Fitting a nanobody to mycoredoxin

This site on mycoredoxin poses a problem of mixed chemistry. Its helices and adjoining loops present positively charged arginine and lysine, polar glutamines, and a hydrophobic patch of phenylalanine and isoleucine. A binder has to cover the nonpolar surface while giving partners to any polar groups it takes away from water.

Target sequence: MAEATKLYGTSWCPHTSRSRSILDRQKVPYTWFDIERDPSACAFVERTNRGNRSVPTIVFPDGSILVEPADFDLIQKCQEVNK

Starting nanobody (VHH): EVQLVESGGGVVQPGGSLRLSCAASGSISDVINMAWYRQAPGKQRELVALIYSDGVTNSADSVKGRFTISRVNAKDTVYLQMNSLRPEDTALYYCYMLQWRGSRRVGYWGQGTLVTVSS

All structures and binding effects here are model predictions, and experiments might show something different. Numbering is sequential along each chain, not an antibody scheme.

At the start, the binder's CDR1 lies against target Q26, K27 and Q79. CDR2 and nearby framework cover target R25, Q26, F72, I75 and Q76, while CDR3 reaches the loops around target K27 and V81. Each variant makes replacements in the best binder so far, called the parent.

1. Q: What does N33L, in CDR1, do? A: Predicted affinity decreases, and the starting design stays the parent. Binder N33 hydrogen-bonds to target Q79. Leucine is similar in size but cannot make that bond, which may be why the variant has no reliable modelled pose.

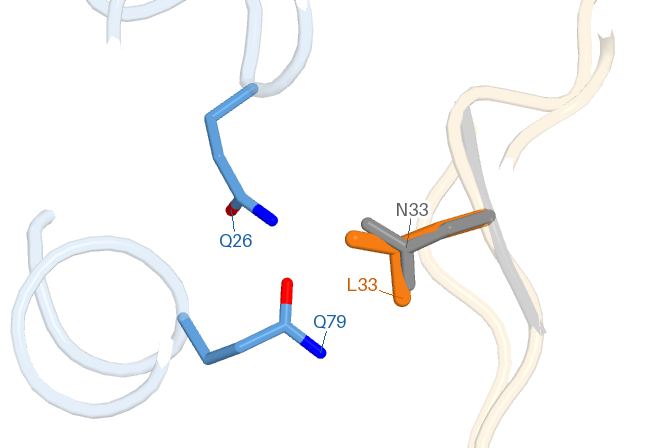
N33L is overlaid on the parent's pose near target Q26 and Q79, with the old side chain gray, the new one orange and target residues blue. The close-ups each come from a single predicted structure, whose polar contacts are dashed; the text goes by what most predictions agree on, which may be fewer bonds.

2. Q: How does L98D+R104E, in CDR3, fare? A: It is predicted to bind far more weakly and is dropped. In the parent, L98 only grazes target Q26 and Q79, as R104 does target K83. The variant cannot be placed with confidence. Such light contacts explain little, though a charge at a sheltered position could be costly.

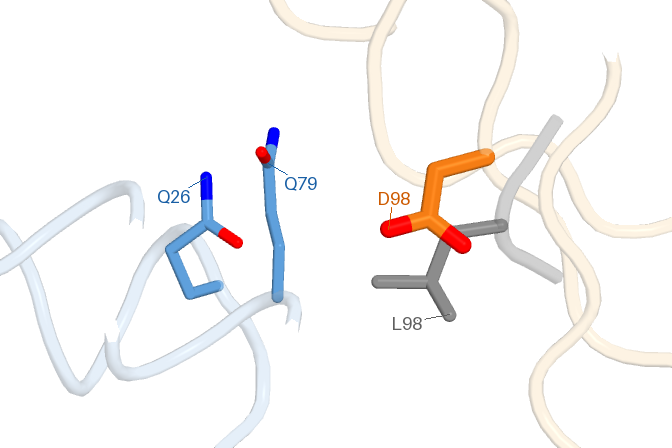
L98D is shown with target Q26 and Q79.

3. Q: What follows from Y96Q, at the base of CDR3? A: Predicted affinity increases, and this variant becomes the parent. The tyrosine hardly meets target Q79, whereas glutamine hydrogen-bonds to it. Bonds also appear from binder N33 to target Q26 and from binder framework Y37 to target Q79. The slimmer amide seems to let a polar network form around these target glutamines.

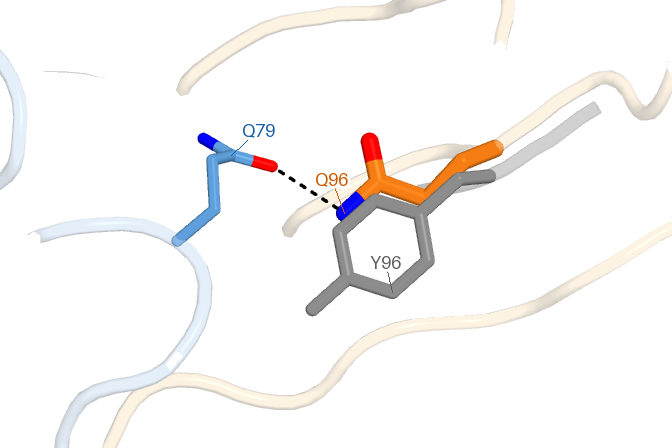
Y96Q is shown with target Q79.

4. Q: What is the effect of R104G+R105K, in CDR3? A: The variant is far inferior by the score, so the parent stays. Binder R105 hydrogen-bonds to the backbone of target Q26, C78 and V81 and rests against K27. Lysine bonds instead to target N82 and the K27 backbone, and binder L98 also meets N82. Its single amine probably cannot bridge backbone groups as arginine's broad guanidinium does. Glycine also gives up a faint contact with target K83, so the blame may be shared.

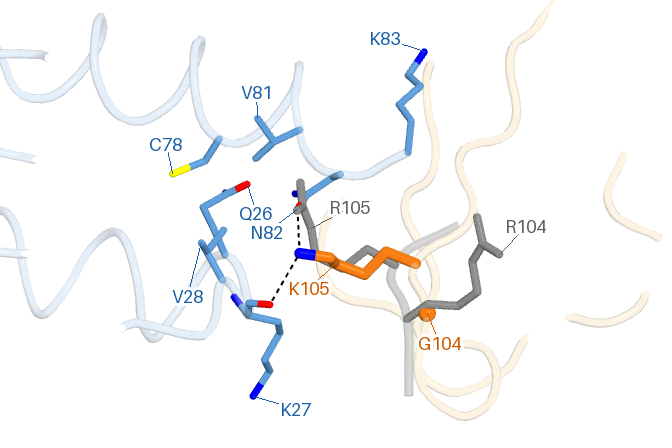
R104G+R105K is shown with target Q26, K27, V28, C78, V81, N82 and K83.

5. Q: How does Q96Y+R105I, also in CDR3, compare with the parent? A: It is expected to hurt greatly and is not kept. Restoring tyrosine removes the amide that bonds to target Q79, and an isoleucine side chain cannot donate hydrogen bonds to the target backbone. No dependable pose emerges, and either loss could contribute.

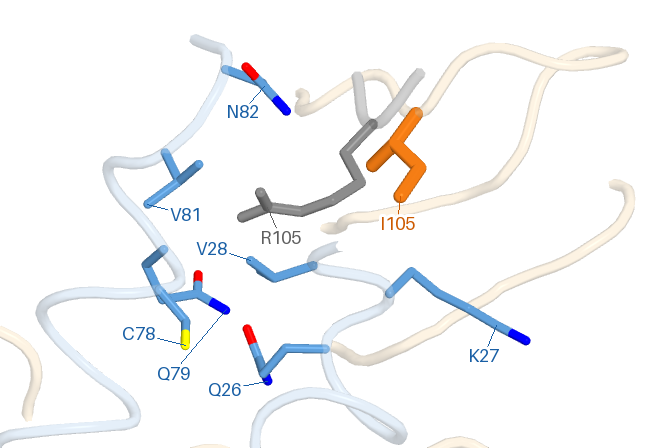
R105I is overlaid on the parent's pose near target Q26, K27, C78 and V81.

6. Q: What happens with L50I+R105K, in CDR2 and CDR3? A: Predicted affinity decreases sharply, and the parent is retained. Isoleucine keeps leucine's contact with target I75. Lysine again trades the arginine's backbone bonds for bonds to target K27 and N82, and binder N33 loses its bond to target Q26. The repeated pattern casts suspicion on R105K, although neither variant isolates it.

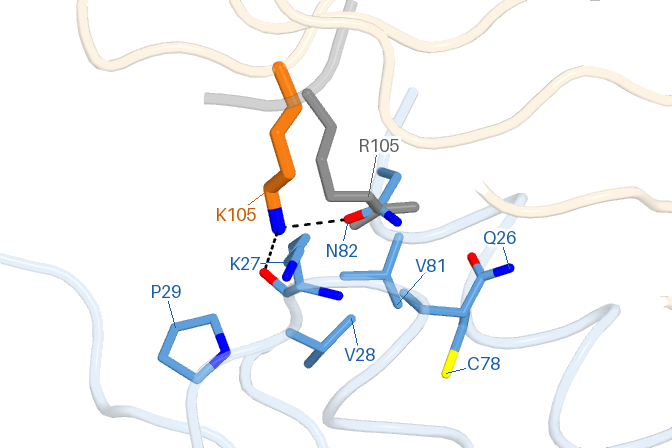
R105K is shown with target Q26, K27, C78, V81 and N82.

7. Q: And L50R+R105L, at the same positions? A: This pair is predicted to be strongly deleterious and is discarded. It puts a charge where binder L50 meets the hydrophobic target I75, and a hydrocarbon where R105 bonds to the target backbone. Both are plausible mismatches, but the modelled complex is too uncertain to show their effects.

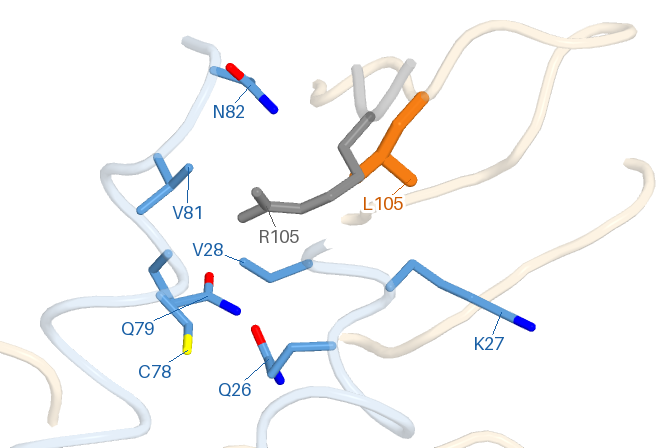
R105L is overlaid on the parent's pose near target Q26, K27, C78 and V81.

8. Q: What does N58F, in CDR2, do? A: The variant is predicted to bind more weakly and is set aside. Like asparagine, the ring lies against target F72 and I75, and it also reaches D71. Binder Y52 gains packing against target Q26, but binder L50 loses contact with I75. The larger side chain may displace a neighbour from the hydrophobic patch.

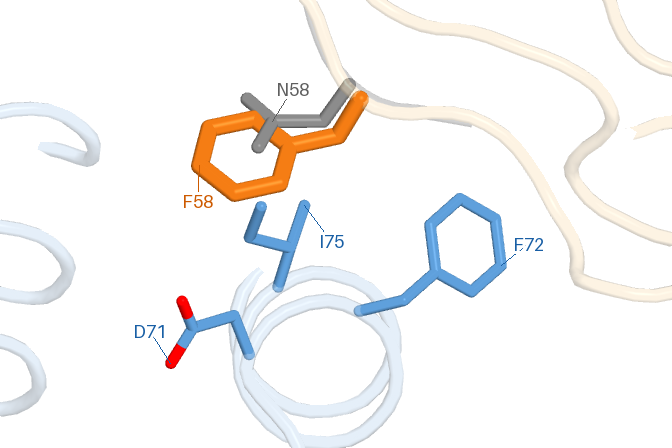
N58F is shown with target D71, F72 and I75.

9. Q: How does V56E, in CDR2, fare? A: It is predicted to be about neutral, so the parent is unchanged. Valine's packing against target R25 gives way to a salt bridge. The attraction may be offset by the cost of stripping water from glutamate, especially as binder D54 already pairs with that arginine.

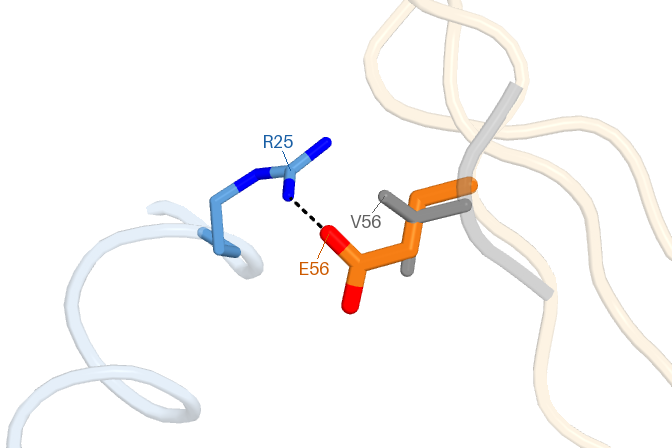
V56E is shown with target R25.

10. Q: What comes of N33R+L98Q, in CDR1 and CDR3? A: Predicted affinity decreases steeply, and neither replacement is kept. Binder N33 hydrogen-bonds to target Q26 and Q79, while L98 brushes the same glutamines. The variant finds no convincing pose. Arginine may be too long for this space, or leucine's nonpolar bulk may be missed.

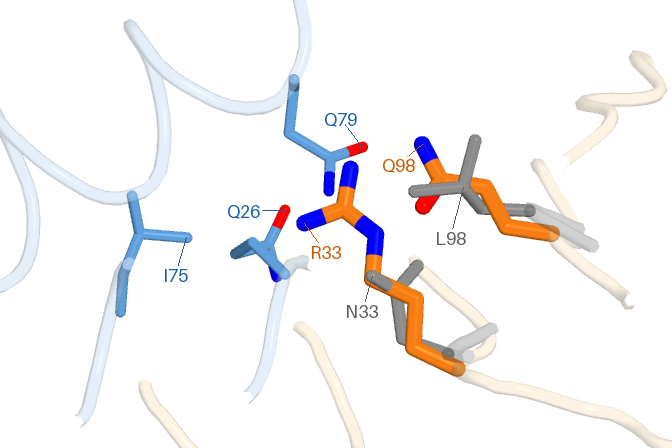
N33R+L98Q is overlaid on the parent's pose near target Q26, I75 and Q79.

11. Q: What does R105V do by itself in CDR3? A: The variant is predicted to bind far more weakly, and the parent stands. Short, nonpolar valine cannot reproduce the bonds to the backbone of target Q26, C78 and V81, and the binder's placement becomes uncertain. Here a change at position 105 alone is enough for a large loss, suggesting that the arginine is an anchor.

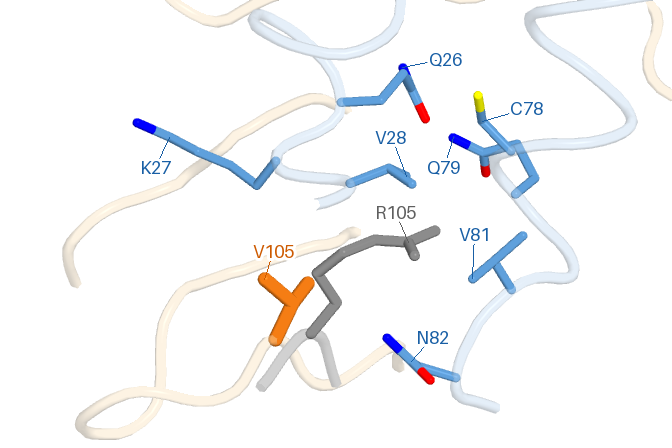
R105V is overlaid on the parent's pose near target Q26, K27, C78 and V81.

12. Q: What is the effect of S59D+L98V, in CDR2 and CDR3? A: It is far inferior by the score and goes no further. Binder S59 only skims target F72, and L98 skims target Q26 and Q79, so the contacts do not explain why a reliable pose is lost. L98 might support the shape of CDR3, or aspartate might sit poorly beside the aromatic ring.

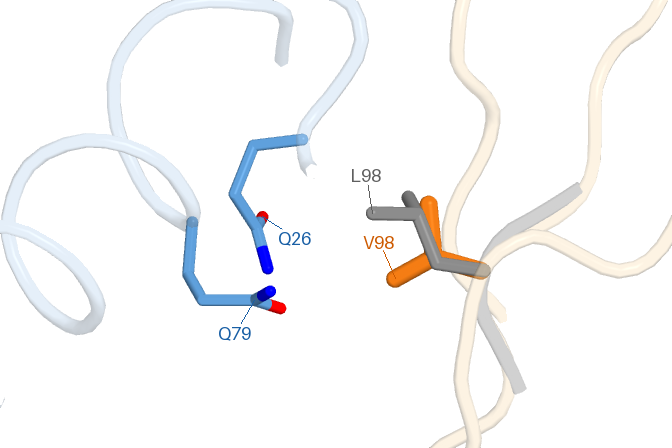
L98V is shown with target Q26 and Q79.

13. Q: How does I32L, in CDR1, compare? A: This replacement is expected to hurt and is left behind. Isoleucine lies against target Q26 and K27, while leucine retains only K27. The two side chains are isomers, so the position of the branch probably matters for the fit.

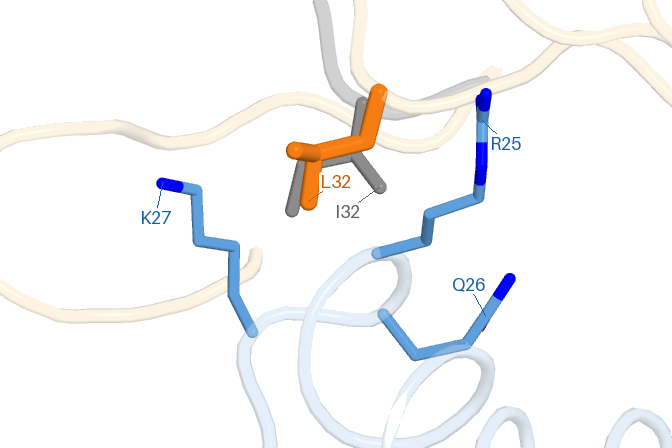
I32L is shown with target R25, Q26 and K27.

14. Q: What happens with Y52W+V56E, in CDR2? A: The variant is predicted to bind more tightly and becomes the parent, with Q96 retained. Tyrosine lies against target R25 and hydrogen-bonds to Q26. Tryptophan gives up that bond but spreads across R25, Q26 and I75, while binder E56 forms a salt bridge with R25. Binder N33 loses its bond to target Q26, and Y37 loses its bond to target Q79, which binder Y37 and Q96 now pack against. Since V56E alone is neutral, the broader ring probably supplies the gain, perhaps together with the glutamate.

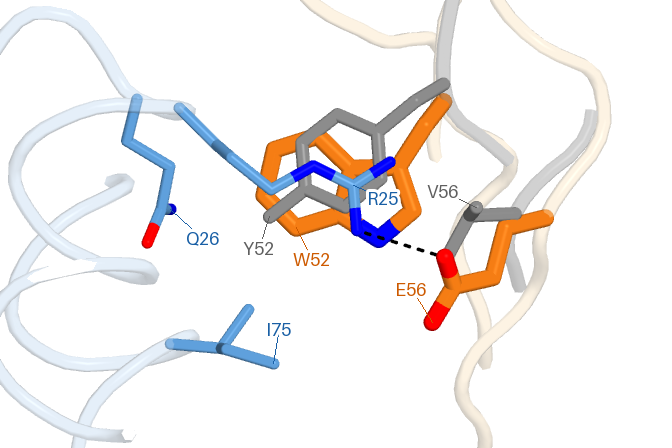
Y52W+V56E is shown with target R25, Q26 and I75.

15. Q: What does W100Y, in CDR3, do? A: Predicted affinity is essentially unchanged, and the parent keeps tryptophan. Either ring rests against target K27, so the smaller aromatic face appears sufficient to cover the lysine's hydrocarbon stem.

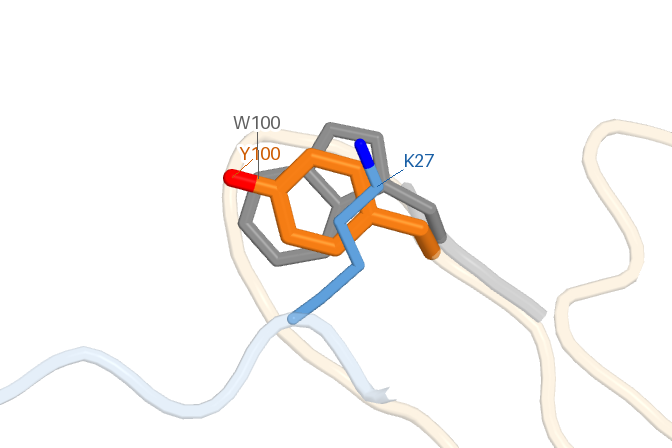
W100Y is shown with target K27.

16. Q: How does L50Y+E56Y, in CDR2, fare? A: The pair is predicted to be highly deleterious and is rejected. It replaces the leucine beside target I75 and removes the charge that pairs with target R25, and no trustworthy pose results. Valine serves about as well as glutamate at position 56 in the earlier parent, so crowding by the new rings seems a likelier cause than the lost salt bridge.

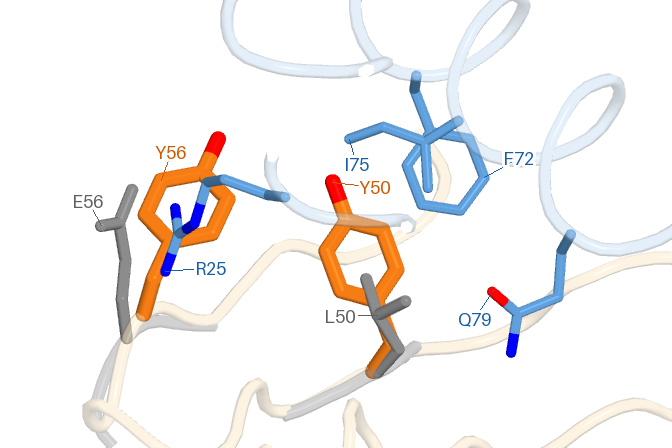
L50Y+E56Y is overlaid on the parent's pose near target R25, F72, I75 and Q79.

17. Q: What follows from W100Y+G107D, in CDR3? A: The variant is superior by the score, and both replacements are kept. Y100 preserves the packing against target K27. Glycine has no lasting target contact, whereas D107 lies against target K83 and forms a salt bridge with it. Hydrogen bonds return from binder N33 to target Q26 and from Y37 to target Q79, as the packing of Y37 and Q96 on Q79 recedes. Binder R105 adds a bond to Q26. Because W100Y alone is neutral, G107D is the likely source of the gain.

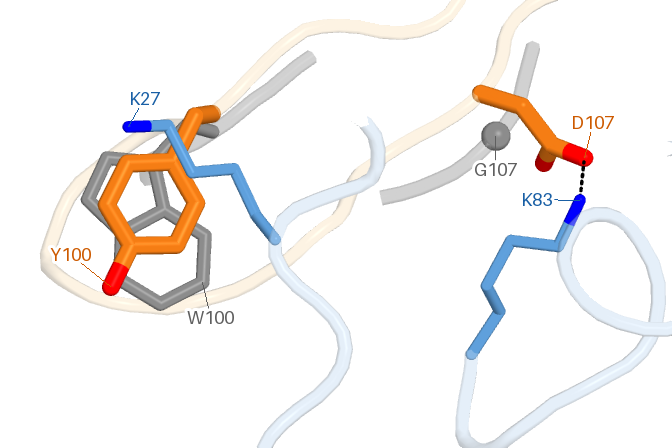
W100Y+G107D is shown with target K27 and K83.

The best design overall is Y52W+V56E+Y96Q+W100Y+G107D. It is far superior to the start by the score, and its interface is modelled with confidence.

Final sequence: EVQLVESGGGVVQPGGSLRLSCAASGSISDVINMAWYRQAPGKQRELVALIWSDGETNSADSVKGRFTISRVNAKDTVYLQMNSLRPEDTALYYCQMLQYRGSRRVDYWGQGTLVTVSS

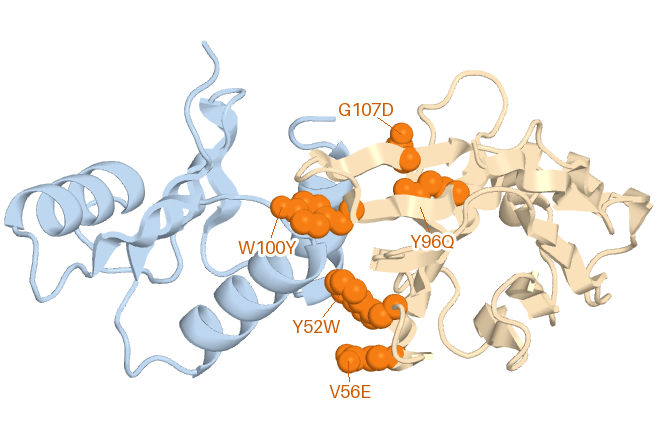
The final complex has the target in pale blue and the binder in pale orange, with side chains that differ from the start as orange spheres.

What does this target want from a binder? The predictions favor arginine at binder position 105, bridging the backbone of target Q26, C78 and V81. They favor hydrogen-bonding side chains, binder N33, Y37 and Q96, around target Q79, and a broad aromatic ring at 52 across target R25, Q26 and I75. An acid at 107 suits target K83. Acids at 54 and 56 pair with target R25, although E56 alone brings no predicted gain. Position 100 accepts tryptophan or tyrosine against target K27, while binder L47, N58 and A60 cover the patch around target F72.

The predictions argue against replacing binder R105, against leucine at 32 or 33, and against phenylalanine at 58. Binder L50 and L98 also look best left alone, though that evidence comes only from paired replacements.